The target was an antibiotic transporter ATP-binding protein from Actinomycetes.

Target sequence: MSAISVTGLRKSYGDHVVLDGLDLDVPRGTVFSLLGANGAGKTTTVRILSTLINADAGQARIDGHDLTREPDAVRAAIGVTGQFSAVDNLLTGEENLLLMADLDHLARRDGRRRAAELLEQFDLVEAGRKPASTYSGGMRRRLDLAMTLVGSPRVIFLDEPTTGLDPRSRRNMWQIVRDLVAGGVTIFLTTQYLEEADELADRIAVLDNVKSSPRGRRRAC

Starting minibinder: MSIKEIAKEILKNSNMEEMAEYADKSEDPEELIKALIQFARAEGNKKAYKQLLILYKLMGGGQ

Predicted structure:
Amino acid sequence: MSAISVTGLRKSYGDHVVLDGLDLDVPRGTVFSLLGANGAGKTTTVRILSTLINADAGQARIDGHDLTREPDAVRAAIGVTGQFSAVDNLLTGEENLLLMADLDHLARRDGRRRAAELLEQFDLVEAGRKPASTYSGGMRRRLDLAMTLVGSPRVIFLDEPTTGLDPRSRRNMWQIVRDLVAGGVTIFLTTQYLEEADELADRIAVLDNVKSSPRGRRRAC
Amino acid sequence: MSIKEIAKEILKNSNMEEMAEYADKSEDPEELIKALIQFARAEGNKKAYKQLLILYKLMGGGQ
């Protein structure tokens, strides 16, 4: 059974076609990579599948839930990370995780236990006692991903997960991805780097730019 | 959709439409989303808060 199933997904902004009939299928417990240049529609795809924006056409199911008919069930099943880390710099690593536990309606004891587990898993135990403002970029990315895992999502979207990271932090993130998928999580990642897709993905799709008119030479439709 | 337009849709769908004028006047999308996140947290609006966090995380992507 697929964790993500997409058929004929379309999205345009005016006469600018971003997605023109995207089809993809991601088996449960695998890593799927959407490879493409910036502007090819990678982030638009993630925004649609994570329920931030609506597609113009097509069908999608996430964790068995219809994206259009059951958006709240989709939201409960997914986690999202991207190029910006949504950590609160004034809170410690632990406090950030406890905030997410509250958002996911975990009881206080369950939230504390879950936060402790994630700090250990992401090698942030000592850092967990310090404000996130003191974290390196790689540490903030790890904390952001850990925060996404508090609610135990079955599907995680990683939008360009290692862009801007030093090589050591990139390798650390790759190992975290492998460990998550070994634990049964399904991962959909976007990347512009073939090496990242080759290193991580079980399946790869290439997303090319779709143009209705060239930029600078655009015509009325 | 621009980041501002996505944010306004989140506000509409999560009962935070009173912040739409604030969003319209903002010229800095990153600071806008940060401010909306803090407002949603202060209001106890968990649905808006979660969606705004996702939007913030995805701000680095192109259209």

All structures and binding effects here were computed, not measured, and could be mistaken.

Trial 1 made the binder swaps R41F, Y56V and L58Q. R41 had formed a salt bridge with target D88, Y56 had rested on target F84, S85 and A86, and L58 had packed against target V46, R47, V80 and D159. The variant was flagged as probably far looser than the starting design and was dropped. No reliable binding pose emerged. Losing the salt bridge or putting a polar glutamine beside two valines could each have hurt.

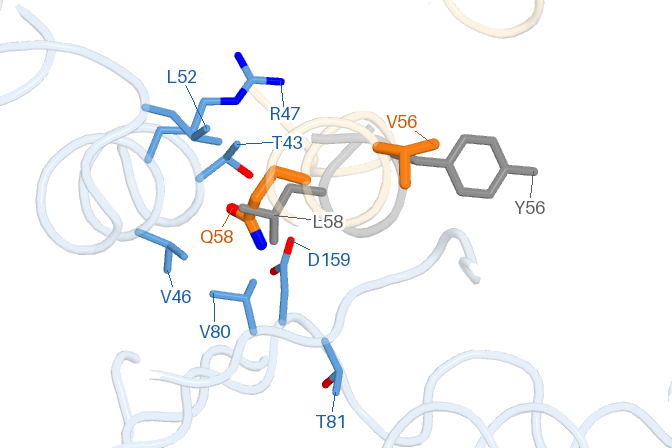
L58Q and Y56V with target V46, R47 and V80, showing old side chains in gray, new ones in orange and target residues in blue. In every panel, a dashed line is a polar contact in that particular model; the text counts only contacts that most of the models share.

Trial 2 tried A20V, M59T and G60P. A20 had made no lasting contact, M59 had leaned on target F84, and the G60 backbone had hydrogen-bonded to target Q83. These swaps greatly improved predicted affinity, making this the best design so far. V20 packed against target I53, while T59 and P60 only grazed target F84. Binder M1 lost its contacts, but M16 reached target L52 and E17 paired with target K11. The larger hydrophobic side chain at position 20 may have helped seat helix 2, though no swap was tested alone.

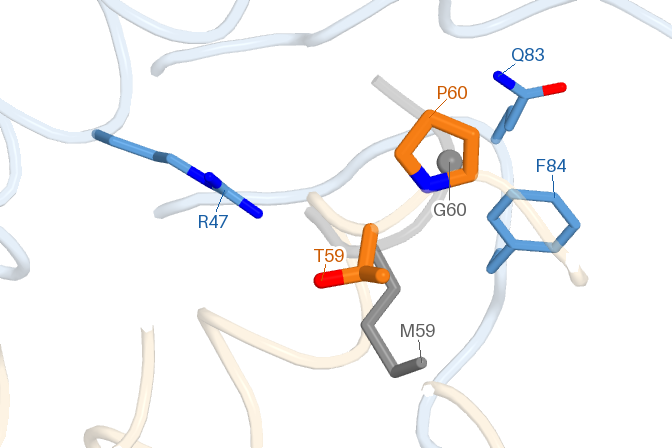
M59T and G60P with target R47, Q83 and F84.

Trial 3 combined E17K, R41L and L55E. E17 and R41 had formed salt bridges with target K11 and D88, respectively, and L55 had touched target L52. Grafting these onto the best design so far sharply loosened its modelled grip. The binder could not be placed with confidence. Each swap plausibly removed a chemical match, reversing one charge, deleting another and setting an acid against a leucine.

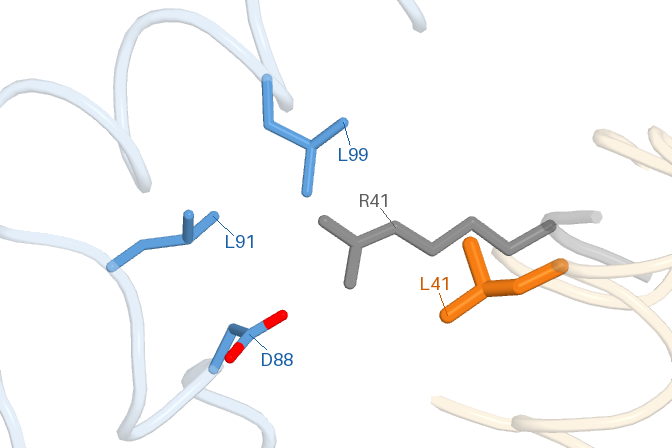
R41L laid onto the earlier pose, with target D88, L91 and L99.

Trial 4 introduced Y56F, K57A and T59Q. Y56 had contacted target S85 and A86, and T59 had brushed target R47 and F84. K57 had paired with target D144 and hydrogen-bonded to target T148 and the V80 backbone. With these swaps, affinity was expected to fall steeply. F56 and Q59 met target F84, and A57 met target T81, but the binder shifted and lost contacts from M16 and E17. Alanine could not replace the lysine's polar side-chain bonds, which may have contributed.

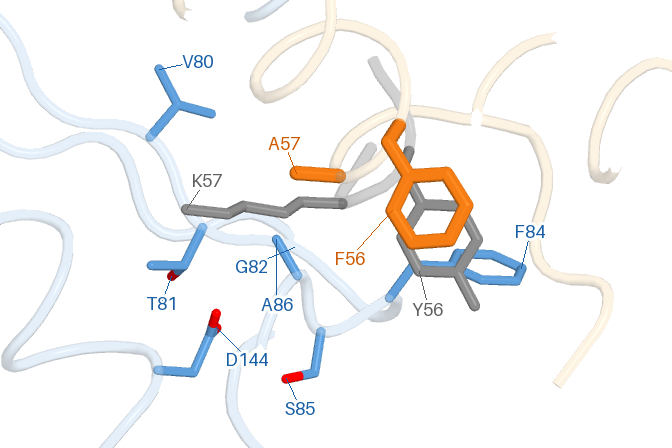
K57A and Y56F with target T81, F84, S85 and D144.

Trial 5 tested E17M, D24H and K57N, at residues that had formed salt bridges with target K11, R47 and D144, respectively. The result was predicted to be far looser than the best design so far. There was no dependable pose to inspect, but removing charge pairs from helices 2 and 4 at once was a likely cause.

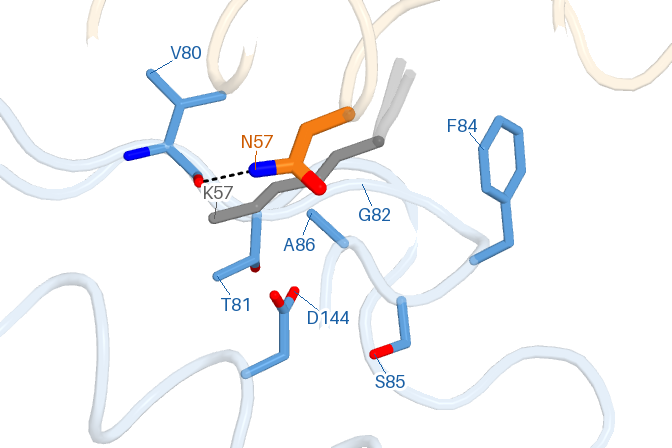
K57N with target V80, A86 and D144.

Trial 6 made R41W, L53I and P60F. R41 had paired with target D88, L53 had rested on target A86, and P60 had skimmed target F84. Together they greatly weakened predicted affinity. The binding geometry was left uncertain. As with phenylalanine and leucine at position 41, tryptophan offered the target's aspartate no positive charge, a possible common cause.

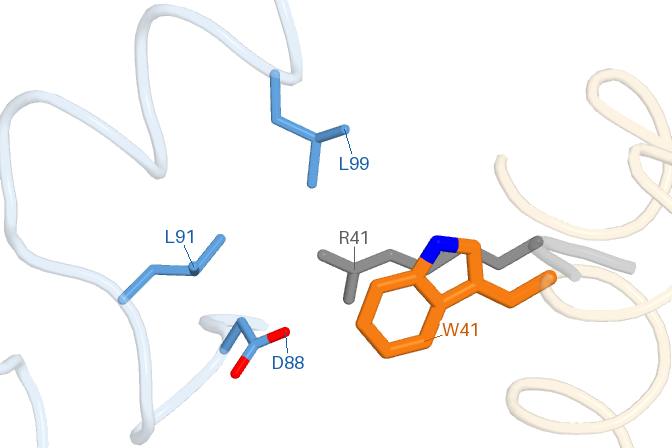
R41W laid onto the earlier pose, with target D88, L91 and L99.

Trial 7 tried V20Y, K50H and L58V. V20 had touched target I53, K50 had paired with target D104 while lying against L103, and L58 had sat among target V46, R47, V80 and D159. Adding these to the best design so far loosened its computed grip severely. No convincing pose was found. Tyrosine may have been too bulky, histidine too weakly charged, or valine too short to fill the leucine's place.

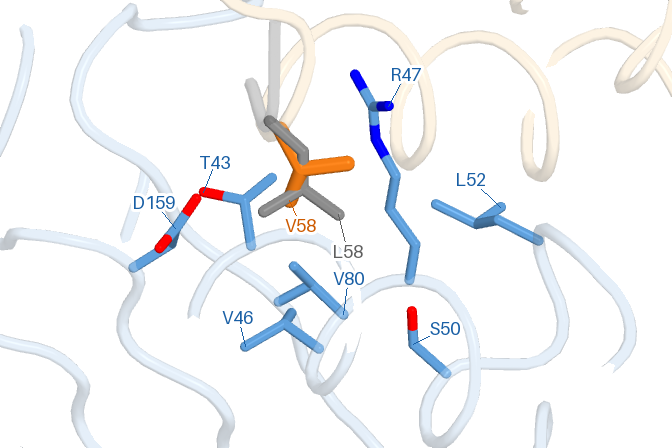
L58V with target V46, R47, V80 and D159.

Trial 8 combined E30R, K57S and G61P. E30 had lacked a steady partner, K57 had bonded to target D144, T148 and V80, and G61 had grazed target F84. With these swaps, affinity was predicted to rise, and the variant became the best design so far. R30 hydrogen-bonded to the backbone of target S85. S57 bonded to the backbone of target G82, and its own backbone bonded to that of target Q83 and F84. Both P60 and P61 now packed against target F84, and Q51 bonded to target T51. A closer fit along the target's G82 to S85 loop apparently outweighed the lost salt bridge, though the credit belonged to the swaps jointly.

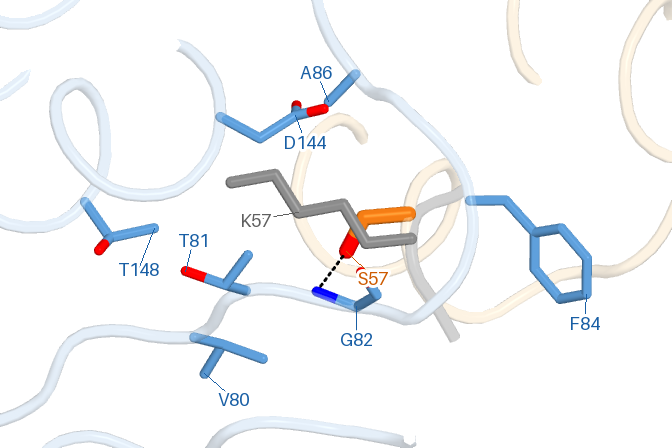
K57S with target G82, F84, D144 and T148.

Trial 9 introduced I33V, L53I and I54T. I33 had made no lasting target contact, L53 had lightly touched target A86, M100 and L103, and I54 had packed against target L52 and V80. The variant was predicted to be about level with the best design so far and was not kept. All three positions behaved as before, and L58 gained contact with target G82. Threonine, branched like isoleucine, probably preserved enough of the shape at position 54.

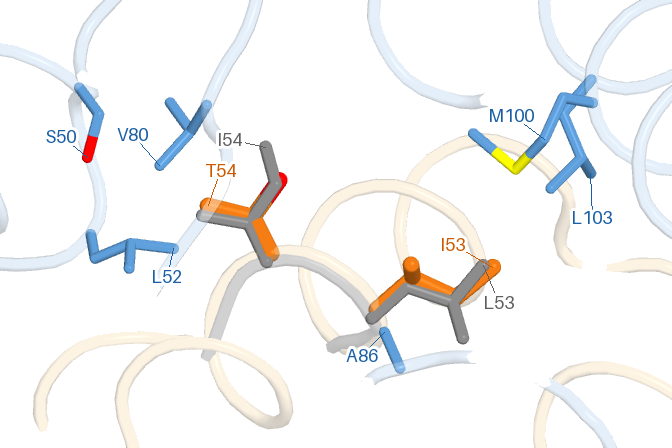
I54T and L53I with target L52, V80, M100 and L103.

Trial 10 tested Y22H, Y49E and L53I. Y22 had no steady target partner, Y49 had lain against target L99 and L103, and L53 had made only glancing contacts. These swaps weakened predicted affinity by a wide margin. The complex had no reliable arrangement. Since L53I had just been tolerated, a charge beside two leucines at position 49 was the likelier problem, although Y22H might have disturbed the binder's fold.

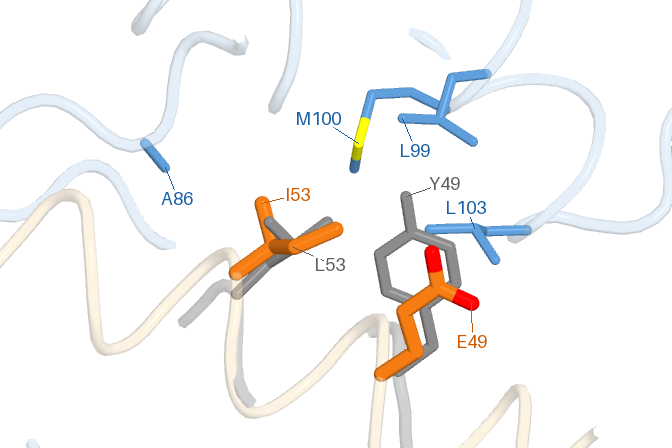
L53I and Y49E laid onto the earlier pose, with target L99, M100 and L103.

Trial 11 made Q38E, L53I and Y56L. Q38 had not engaged the target steadily, L53 had brushed target A86, M100 and L103, and Y56 had rested on target A86. Grafting these onto the best design so far left its modelled grip about unchanged, and they were not carried forward. The contacts stayed the same. Leucine still covered target A86, suggesting that position 56 did not need an aromatic ring.

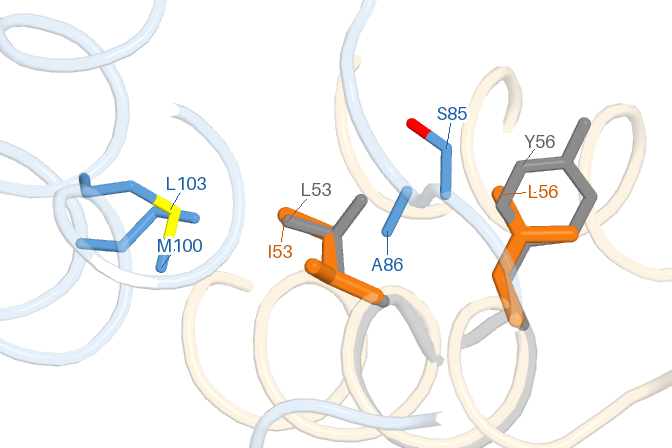
Y56L and L53I with target S85, A86, M100 and L103.

Trial 12 tried K46S, L53E and S57V. K46 had paired with target D102 and touched L103 and H105 beside it, L53 had grazed hydrophobic target residues, and S57 had bonded to the target loop at G82. For a binder carrying these, affinity was expected to drop sharply. No trustworthy pose resulted. A lost salt bridge, an acid in greasy surroundings and a missing serine hydroxyl were all plausible costs.

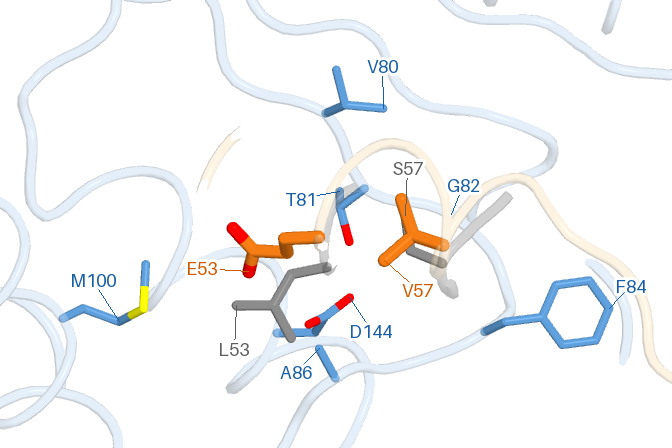
S57V and L53E with target G82, F84, A86 and M100.

Trial 13 combined L36F, S57K and P60T. L36 had made no lasting target contact, S57 had held target G82, Q83 and F84, and P60 had packed against that same F84. The variant was flagged as probably far looser than the best design so far. It adopted a different pose, with K57 paired to target D102 and neither F36 nor T60 steadily engaged. Lysine had fitted at position 57 in earlier designs, so its size alone could not explain the loss; the accompanying swaps or its changed surroundings probably mattered.

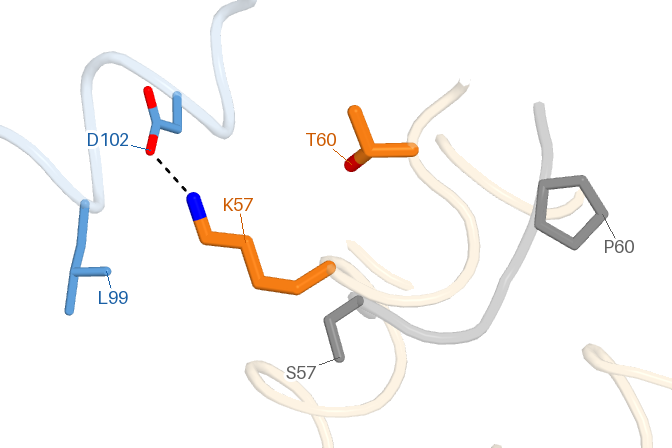
S57K and P60T with target L99 and D102, the old binder laid onto the new pose.

Trial 14 introduced K47D, Y49E and L53I. K47 had paired with target D72 while lying near the like-charged target R75, Y49 had covered target L99 and L103, and L53 had made only light contacts. The swaps greatly weakened predicted affinity. D47 sat near target D72, E49 scarcely reached target L103, and I53 packed against that leucine. The binder shifted, losing contacts from M16 and E17. Repulsion between the acids and poorer hydrophobic cover were likely reasons.

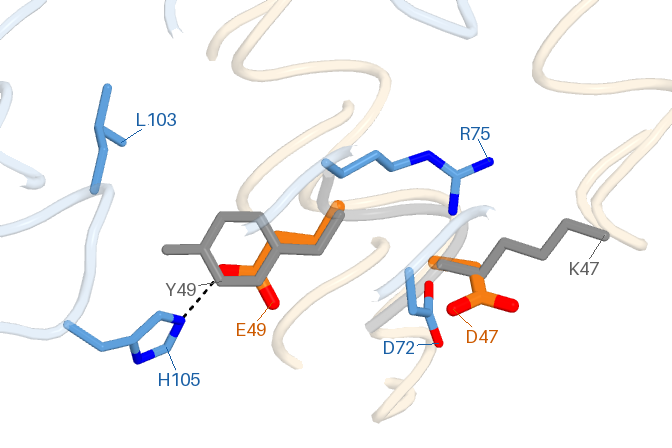
K47D and Y49E with target D72, R75 and L103, the old binder laid onto the new pose.

Trial 15 tested M16W, Y49I and S57A. M16 had touched target L52, Y49 had spanned target L99 and L103, and S57 had bonded to target G82, Q83 and F84. Placing these on the best design so far greatly loosened its computed grip. W16 only brushed target L52, I49 kept just target L103, and A57 skimmed the loop without the serine's hydrogen bonds. The loss may have been spread across all three sites.

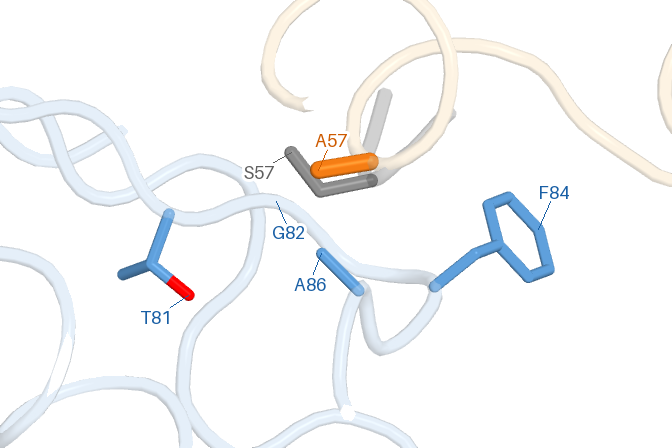
S57A with target T81, G82, F84 and A86.

The best design overall came from trial 8. It carried A20V, E30R, K57S, M59T, G60P and G61P, and was predicted to bind far better than the start, with a confidently modelled interface.

Final sequence: MSIKEIAKEILKNSNMEEMVEYADKSEDPRELIKALIQFARAEGNKKAYKQLLILYSLTPPGQ

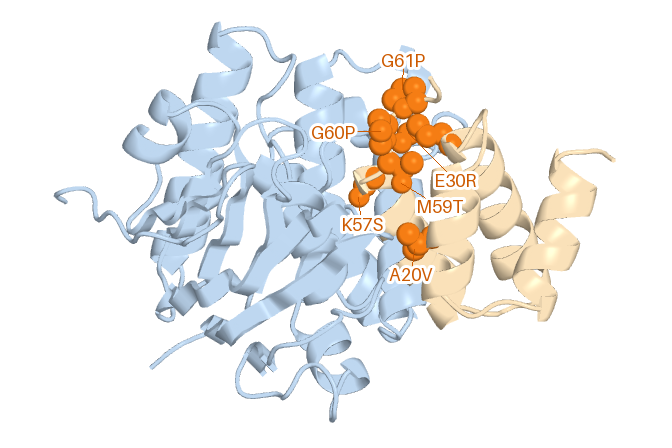
The final complex, with the target in pale blue, the binder in pale orange and side chains that differ from the start as orange spheres.

The predictions favored an interface centred on binder helix 4 and supported by helix 2, though grouped swaps made each preference an inference. Hydrophobic side chains suited binder position 49 (tyrosine on target L99 and L103), position 58 (leucine on target V46 and V80), and positions 16, 20 and 55 (around target L52 and I53). Complementary charges surrounded them: binder E17, D24, R41, K46, K47 and K50 met target K11, R47, D88, D102, D72 and D104, respectively. The target's G82 to S85 loop was best served by hydrogen bonds from binder S57 and R30, with prolines at 60 and 61 against target F84.

The binder tolerated I53, T54 and L56 without predicted gain. The predictions disfavored combinations that removed or reversed the paired charges above, put acids at binder positions 49, 53 or 55, made position 58 shorter or polar, or gave up S57 once it was seated on the loop.